Questions and answers on a minibinder for zinc resistance-associated protein

Q: What stands out at this site?

A: A tryptophan. It is the only one in the patch of zinc resistance-associated protein (from Halothiobacillus) that the binder covers, and it offers a broad aromatic face for nonpolar side chains. The binder is a 70-residue minibinder. None of what follows was measured at a bench: the structures and the verdicts on binding are all computed.

Target sequence: MRLKTKWVGGLAGMALSFGMVLPAQAELSASTRAELAPPIVALMPIVLNNEQALGLDAKQKAFFADWVKKMPPRRESVEHHLAELRIELRHVLLDGGTRDQRDHLVQQIGAETAHLVMMRSLCVETLREQLTAEQFKKVVAMYRQGQH

Starting binder sequence: MNLLEVLDRAEEVLEEIISENPDLSPEEAVDEAFERLYDEDPEFREWADKKSDASIKALLYNAYLMVKNQ

Computed backbone of the complex, before any changes:
Amino acid sequence: MRLKTKWVGGLAGMALSFGMVLPAQAELSASTRAELAPPIVALMPIVLNNEQALGLDAKQKAFFADWVKKMPPRRESVEHHLAELRIELRHVLLDGGTRDQRDHLVQQIGAETAHLVMMRSLCVETLREQLTAEQFKKVVAMYRQGQH
Amino acid sequence: MNLLEVLDRAEEVLEEIISENPDLSPEEAVDEAFERLYDEDPEFREWADKKSDASIKALLYNAYLMVKNQ
């Protein structure tokens, strides 16, 4: 016998089991949520977790230690600005604004998203520059093994 | 020159530019920062010549946000 598990609680839970209904955002699958997240690829954790296996020298280790300190606030500044733009667009849509205000915010959100993706792409380019070709190839292989 | 050094330098230059003219648009401030860095810093020139305009603009805009959010 097949159950409609998706919103059974929600249908009954207008009165009874609304607690069975998860928020729409919480219902996204892990793989779908991962593809919607800002990073298209994340190689830095692989480097940091495998320094010995990669044979990082002292200069490389110092560079990556500095990266871990300095880059998160830089990435977060773009993420915070994007979040502010999204909140502002919500207000324009719900509370009334001009078509020009809406169009401008949509353009800004698109541009800010592209900036964030570009910053993460530059991370991969930096790894290619700071690692030897052999080290980088190992990082990519480790990434692919974890990805399936 | 690496990406961390570029961002450090860009934030310093943008701090100066914004202080001198706080009314510049983000695009104007980024364009001015590029001009100063490219003209004055041979290491930045060498780095920038290996990158796309889109990536340079994204990087300098990030530095702009860091300065503005201080």

Q: How does the starting design sit on the target?

A: The tryptophan is W67, on a target helix that also carries F63, D66, K70, M71, R74, S77, V78 and H81. A second stretch of target helix supplies E112, H115, M118, M119, L122, E125 and E129. In the model, the binder's helix 1 places L3 and L4 against W67, while D8 and E11 form salt bridges with the basic K70 and R74. Its helix 4 lies along both target helices through residues such as S55, L59, N62 and L65. A loop lysine, K51, pairs with the acidic E125 and E129. Each variant below is compared with the running best, which at first is this design.

1. Q: Thinking about N to I at position 62 for the binder. Worth it?
A: Probably, yes; a gain in binding is predicted, and the variant becomes the running best. On helix 4, N62 hydrogen-bonds to the target's S77 and to the backbone of R74, and touches R74, V78 and M119. I62 gives all that up except the contact with M119, while the binder's N69 picks up a hydrogen bond to S77. The likely reason is that a nonpolar side chain suits the neighbourhood of M119 better than a polar one.

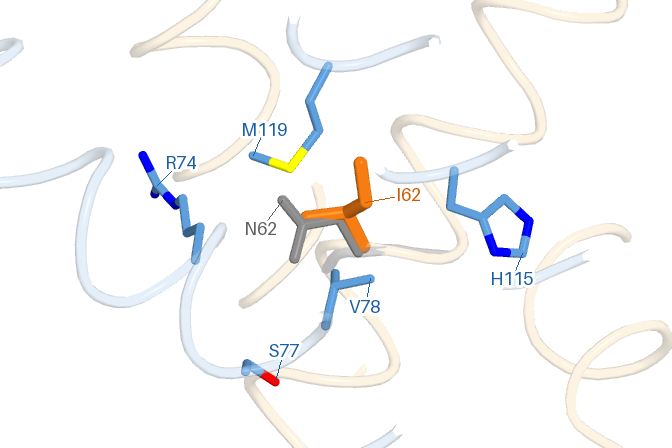
Close-up of N to I at position 62, old side chain gray, new one orange, with target residues R74, S77, V78, H115 and M119 in blue. In every panel, a dashed line is a polar contact in that particular model; the text goes by what most predictions agree on, which may be fewer bonds.

2. Q: Is the binding of the binder to the target lower or higher after D to E at position 8?
A: Much lower, by prediction, so the running best stays. On helix 1, D8 forms salt bridges with both K70 and R74 of the target. E8 keeps the one to K70, and lies against that residue, but loses R74. The charge is unchanged and only the length differs, so the longer side chain probably fits this basic pair less well.

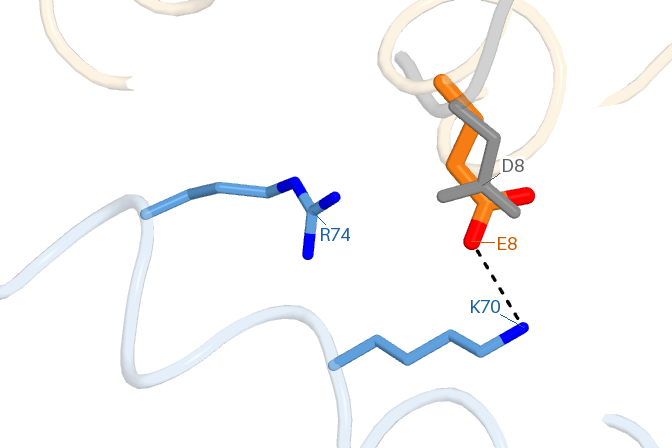
Close-up of D to E at position 8, with target residues K70 and R74.

3. Q: Give a verdict on L to M at position 7 together with S to Q at position 55: tighter, looser, or same binding?
A: About the same, as modelled, and the running best is kept without them. On helix 1, M7 holds the same target neighbours as L7, M71 and R74. On helix 4, S55 touches M118, whereas Q55 reaches L122 and hydrogen-bonds to S121 and E125. The extra polar contacts bring no predicted gain; perhaps they only repay the cost of burying a polar side chain.

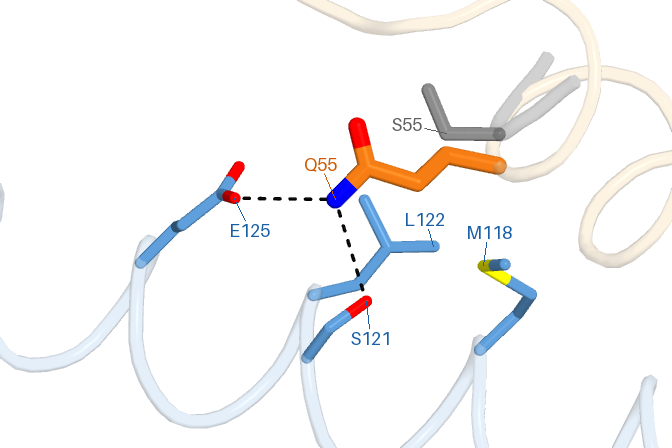
Close-up of S to Q at position 55, with target residues M118, S121, L122 and E125.

4. Q: If we make L to I at position 4, L to M at position 7, S to Q at position 55 and M to H at position 66, do we lose affinity?
A: No, we are predicted to gain it, and all four mutations enter the running best. I4 keeps L4's contacts with F63, D66, W67 and M71 and adds K70. M7 keeps M71 and R74 and adds M119. Q55 touches M118 and L122 and hydrogen-bonds to S121 and E125. H66 trades P73 for S77 while staying on R74. The pair at positions 7 and 55 was neutral by itself, so the gain probably depends on position 4, position 66 or the combination; these data can't say which.

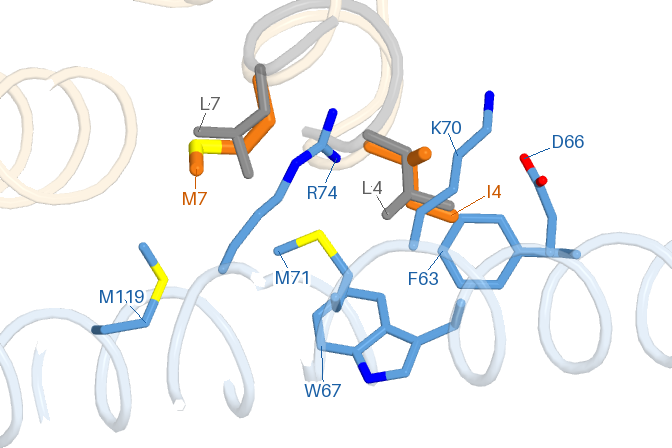
Close-up of L to I at position 4 and L to M at position 7, with target residues F63, D66, W67, K70, M71, R74 and M119.

5. Q: Is the set M to D at position 7, K to N at position 51, Q to F at position 55 and A to Y at position 58 deleterious to binding of the target?
A: Yes, severely so by prediction; the running best stands. The model finds no dependable placement for this variant, so there are no new contacts to read. What is at stake is clear from the old ones: M7 on M71, R74 and M119; K51 paired with E125 and E129; Q55 bonded to S121 and E125; A58 against H115 and M118. Losing the lysine's positive charge beside two glutamates may contribute, but the four mutations can't be separated.

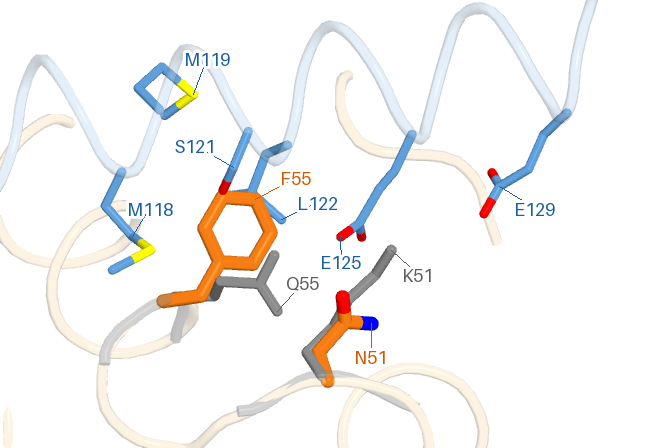
Close-up of Q to F at position 55 and K to N at position 51, the variant laid onto the earlier design's pose, with target residues M118, M119, S121, L122, E125 and E129.

6. Q: Thinking about L to V at position 3, D to F at position 8, A to L at position 54 and Q to K at position 55 for the binder. Worth it?
A: Probably not; binding is predicted to fall steeply, and the running best is unchanged. Again no trustworthy pose emerges. Before the change, L3 touches W67, M71, L122 and T126, D8 pairs with K70 and R74, A54 makes only slight contact with M118, and Q55 bonds to S121 and E125. Replacing D8 with phenylalanine removes the negative charge that faces two basic residues, a plausible part of the loss, though not one this variant isolates.

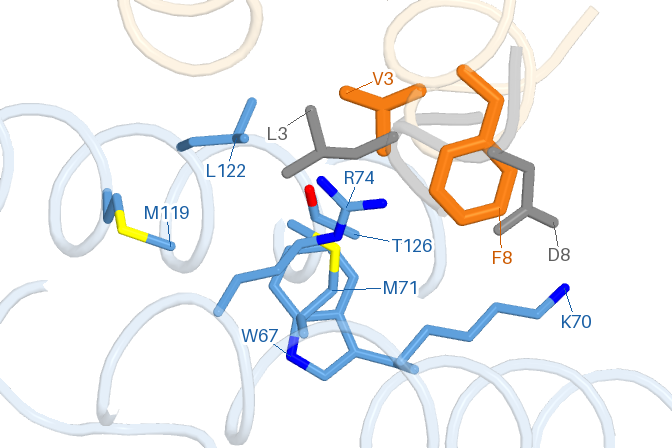
Close-up of L to V at position 3 and D to F at position 8, with target residues W67, K70, M71, R74, M119, L122 and T126.

7. Q: Is the binding of the binder to the target lower or higher after I to M at position 62 and H to L at position 66?
A: Higher, by prediction, and both mutations are carried forward in a new running best. M62 stays on V78 and M119 but leaves R74. L66 stays on R74 and exchanges S77 for V78. Both new side chains are nonpolar, which probably suits the surface around V78 and M119. The two arrive together, so neither can claim the gain.

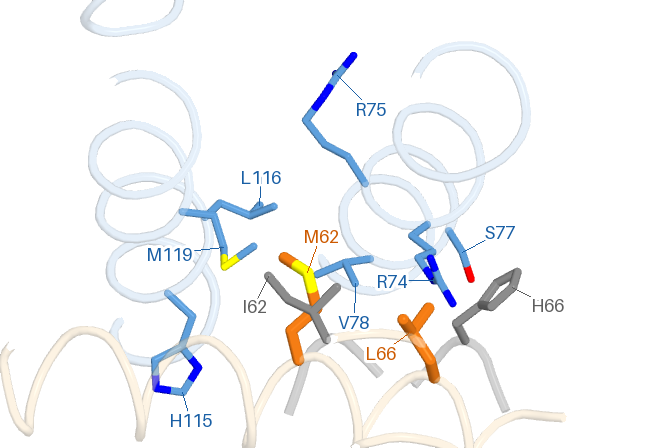
Close-up of I to M at position 62 and H to L at position 66, with target residues R74, R75, S77, V78, H115, L116 and M119.

8. Q: Give a verdict on L to A at position 3 with K to R at position 51: tighter, looser, or same binding?
A: Looser, in the computed ranking, so the running best remains. L3 rests on W67, M71, L122 and T126; A3 is left with faint contact to W67 and T126. R51 still touches L122 and pairs with E129, but its salt bridge to E125 is gone. Alanine's small side chain probably leaves the space beside W67 poorly filled, though the arginine changes at the same time.

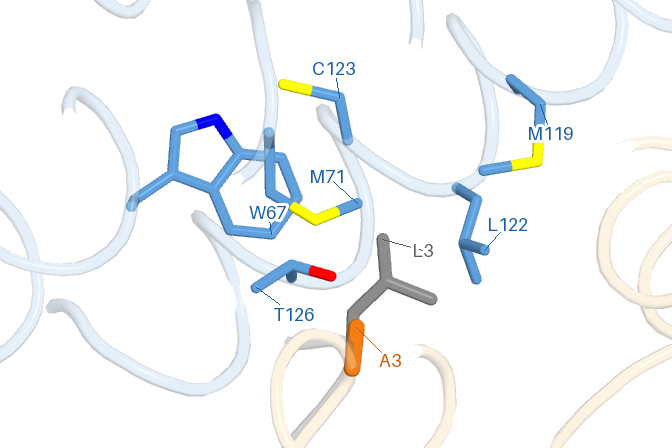
Close-up of L to A at position 3, with target residues W67, M71, M119, L122, C123 and T126.

9. Q: If we make I to A at position 4, do we lose affinity?
A: Yes, affinity is predicted to fall sharply, and the running best holds. This mutation stands alone, so the loss belongs to it. I4 covers F63, D66, W67, K70 and M71; A4 keeps only K70 and M71. On helix 4, L65 also moves off V78 and H81 and onto E112. The simplest inference is that alanine is too small to reach the aromatic pair, F63 and W67.

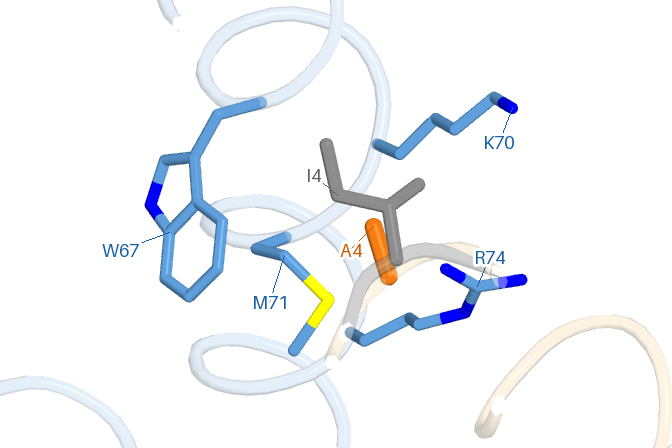
Close-up of I to A at position 4, the old binder laid onto the new pose, with target residues W67, K70, M71 and R74.

10. Q: Is the combination of M to D at position 7, E to D at position 11, L to R at position 66 and Q to H at position 70 deleterious to binding of the target?
A: Yes, deleterious by prediction, and the running best stays. D7 gains a salt bridge with R74 while still touching M71 and R74. D11, shorter than E11, loses its own salt bridge with R74 and hardly meets it. R66 sets a positive charge close to R74, also positive, and gives up V78. Position 70 has no steady contact either way. Repulsion between the two arginines may contribute, but the mutations are not separated.

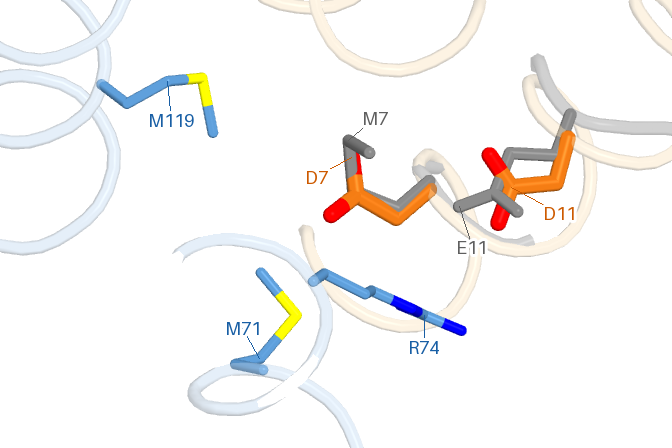
Close-up of M to D at position 7 and E to D at position 11, with target residues M71, R74 and M119.

11. Q: Thinking about K to R at position 51 for the binder. Worth it?
A: Not for binding; essentially no change is predicted, and the running best keeps its lysine. R51 makes every contact K51 makes: it touches L122 and forms salt bridges with E125 and E129. Both side chains are long and positively charged, which is probably what these glutamates require. It also suggests that the loss in variant 8 comes mostly from the alanine at position 3.

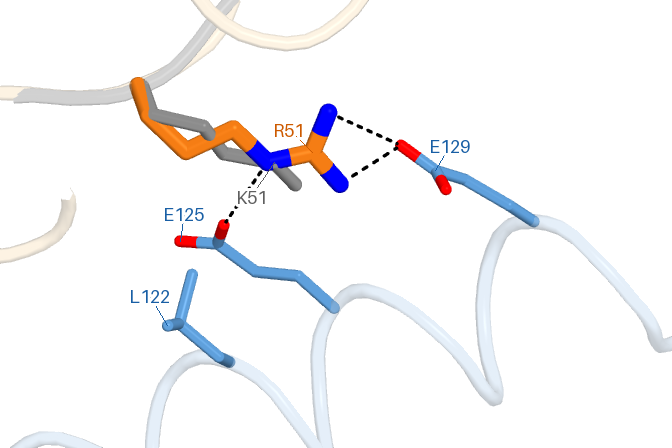
Close-up of K to R at position 51, with target residues L122, E125 and E129.

12. Q: Is the binding of the binder to the target lower or higher after M to F at position 7, A to S at position 54, Q to S at position 55 and M to L at position 62?
A: Lower, by prediction; the running best is retained. F7 keeps M71 and R74 and adds M119, S54 makes the same slight contact with M118 as A54, and L62 keeps V78 and M119 and adds H115. The clear loss is at position 55, where S55 still touches M118 and L122 but no longer hydrogen-bonds to S121 and E125. That may matter, yet the blame cannot be assigned among four mutations.

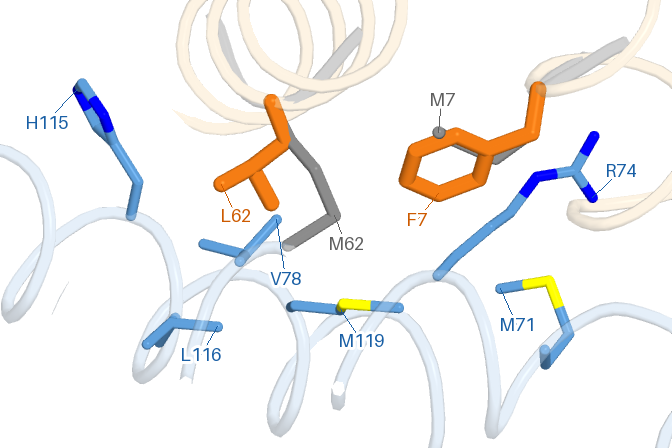
Close-up of M to L at position 62 and M to F at position 7, with target residues M71, R74, V78, H115, L116 and M119.

13. Q: Give a verdict on N to Q at position 2, L to F at position 3, K to Y at position 51 and Y to Q at position 61: tighter, looser, or same binding?
A: Far looser, as predicted, and the running best stands. Q2 keeps F63 and adds a hydrogen bond to Q130. F3 keeps W67, M71 and L122 but drops T126. Y51 has a hydrogen bond to E125 in place of two salt bridges, although the neighbouring K50 now pairs with E129. Q61 scarcely meets H115, which Y61 covers. Swapping a charged partner for a neutral one at position 51 is one likely cost among several.

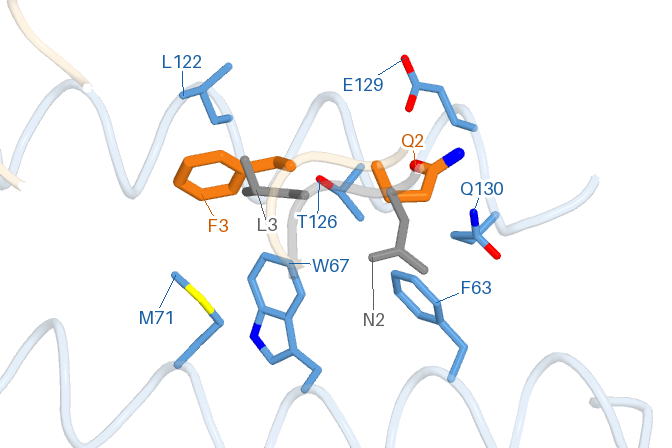
Close-up of L to F at position 3 and N to Q at position 2, with target residues F63, W67, M71, L122, T126, E129 and Q130.

14. Q: If we make M to D at position 7 and Q to T at position 70, do we lose affinity?
A: Yes, a large loss is predicted, and the running best is kept. D7 gains salt bridges with K70 and R74 but no longer touches M71. Nearby, D8 loses its salt bridge with R74 and I4 loses M71. Position 70 has no steady target contact before or after, so D7 is the likelier cause. The new acid seems to compete with D8 for the same basic residue while giving up nonpolar contact.

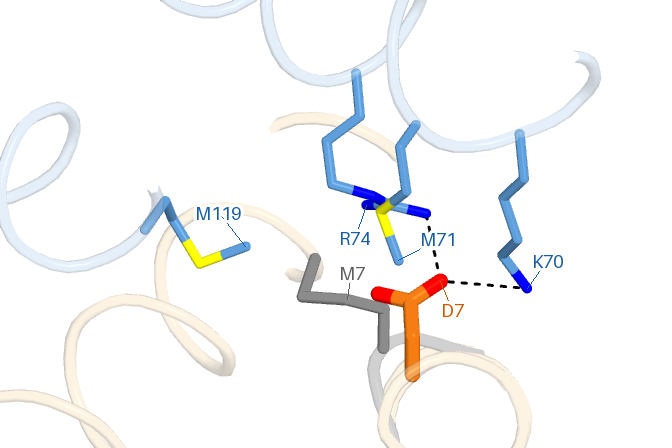
Close-up of M to D at position 7, with target residues K70, M71, R74 and M119.

15. Q: Is N to R at position 2 deleterious to binding of the target?
A: Yes, strongly deleterious by prediction, and the running best does not change. N2 sits in the loop just before helix 1 and touches F63. With arginine there, the model no longer settles on a reliable pose, so no contact shows what goes wrong. A bulkier, charged side chain may simply be a poor neighbour for F63. The mutation is alone, so the effect is its own even if the cause is unclear.

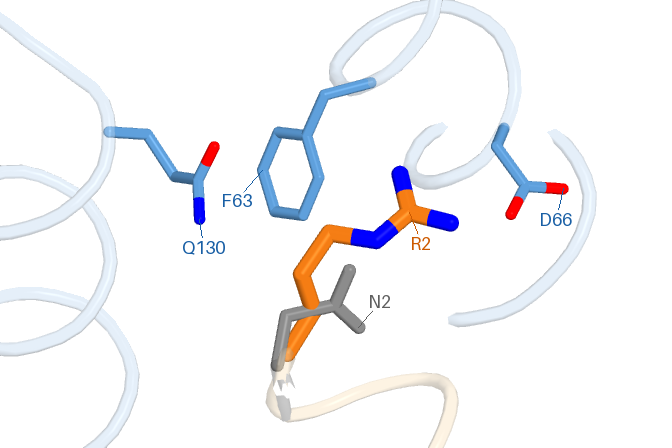
Close-up of N to R at position 2, the variant laid onto the earlier design's pose, with target residues F63, D66 and Q130.

16. Q: Thinking about D to E at position 8, K to D at position 51, Q to N at position 55 and L to N at position 65 for the binder. Worth it?
A: Probably not; a steep fall in binding is predicted, and the running best remains. E8 again keeps K70 and loses R74. D51 and N55 have no steady target contact, so the links to S121, L122, E125 and E129 vanish. N65 leaves V78 and H81 for E112, to which it hydrogen-bonds. An aspartate near E125 and E129 would be expected to repel them. The E8 mutation was already costly by itself, so the others' shares are unknown.

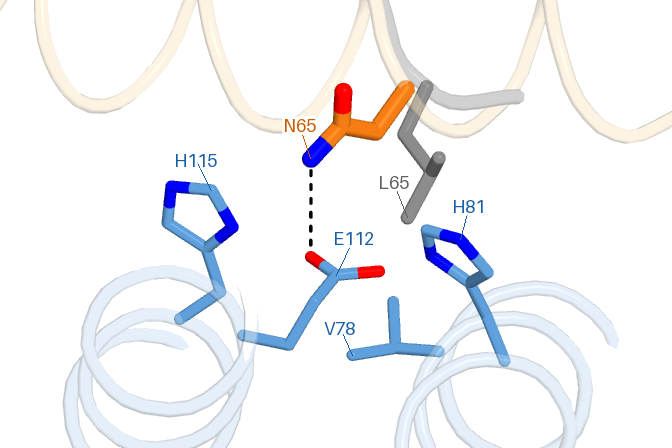
Close-up of L to N at position 65, with target residues V78, H81, E112 and H115.

17. Q: Is the binding of the binder to the target lower or higher after L to Y at position 3?
A: Lower, by prediction, so the running best keeps its leucine. Y3 holds all of L3's neighbours, W67, M71, L122 and T126, and adds M119. The direct contacts therefore don't explain the loss. Elsewhere, L65 leaves V78 and H81 for E112, which hints that the bulkier tyrosine may shift the binder slightly.

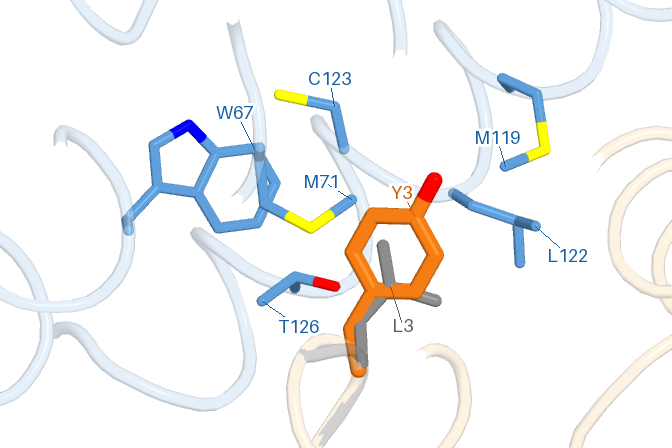
Close-up of L to Y at position 3, with target residues W67, M71, M119, L122, C123 and T126.

18. Q: Give a verdict on K to L at position 51 with M to L at position 62: tighter, looser, or same binding?
A: Much looser, according to the prediction; the running best is unchanged. L51 still touches L122 but has no charge to offer E125 and E129, so both salt bridges go. L62 keeps V78 and M119 and adds H115. The lost charge is the more obvious suspect, though the two mutations are not tested apart.

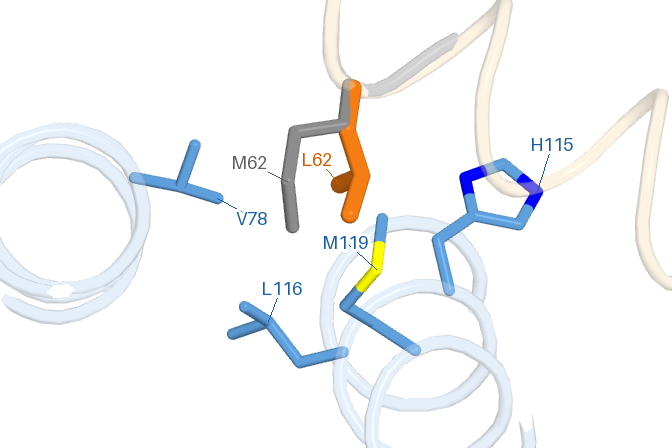
Close-up of M to L at position 62, with target residues V78, H115, L116 and M119.

19. Q: If we make A to V at position 58, L to E at position 59, M to H at position 62 and L to E at position 65, do we lose affinity?
A: Yes, a large drop is predicted, and the running best stays as it was. No dependable pose is found. In the running best, these helix 4 residues form a nonpolar strip: A58 on H115 and M118, L59 on L122, M62 on V78 and M119, L65 on V78 and H81. Two glutamates in that strip probably put charge where the target offers mostly nonpolar surface, but the four changes can't be told apart.

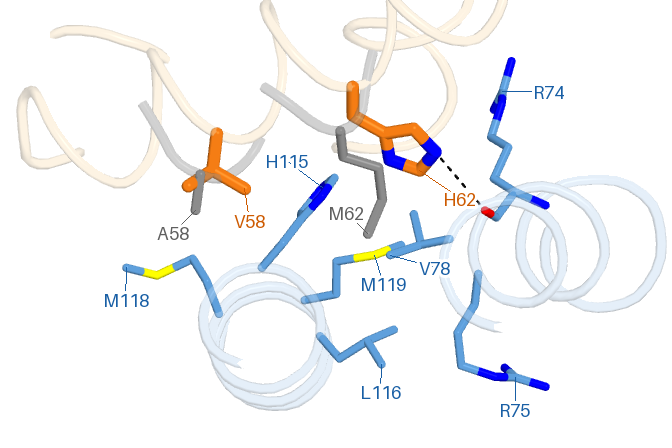
Close-up of M to H at position 62 and A to V at position 58, with target residues R74, R75, V78, H115, L116, M118 and M119.

Q: Which design comes out best overall?

A: Variant 7. It differs from the start by I4, M7, Q55, M62 and L66, and is predicted to bind far better than the starting design.

Final binder sequence: MNLIEVMDRAEEVLEEIISENPDLSPEEAVDEAFERLYDEDPEFREWADKKSDAQIKALLYMAYLLVKNQ

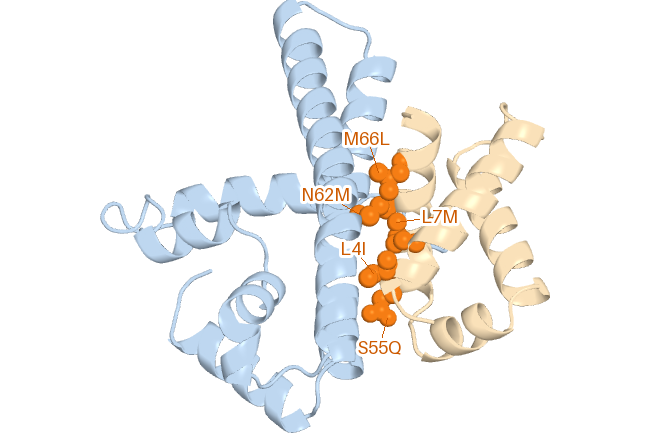
The whole final complex, target pale blue and binder pale orange, with the side chains that differ from the start as orange spheres.

Q: What does this target want from a binder?

A: The predictions favor a nonpolar core with charges placed at its edges. At position 4, a sizeable aliphatic side chain belongs over F63 and W67; alanine alone is very costly. At position 3, leucine is preferred, since tyrosine alone is worse and alanine appears to be. Position 2 should not be arginine.

On the basic side, aspartate at position 8 is favored for K70 and R74, and even glutamate is a poor substitute. E11 adds a second acid for R74. A further acid at position 7 is best avoided: aspartate there appears only in losing variants, while leucine and methionine both serve.

On the acidic side, position 51 needs a long positive side chain for E125 and E129. Lysine and arginine are equivalent, and every neutral or negative replacement sits in a losing combination. Glutamine at position 55 belongs to the best design, but its own worth is not isolated.

Along helix 4, nonpolar side chains at positions 59, 62, 65 and 66 suit V78, M119 and L122. Isoleucine helps at position 62, and methionine is part of a later gain; leucine there has only been seen in losing mixtures. Polar or charged replacements at 59 and 65, and arginine at 66 beside R74, also appear only in losing mixtures, so avoiding them is sensible but less firmly supported.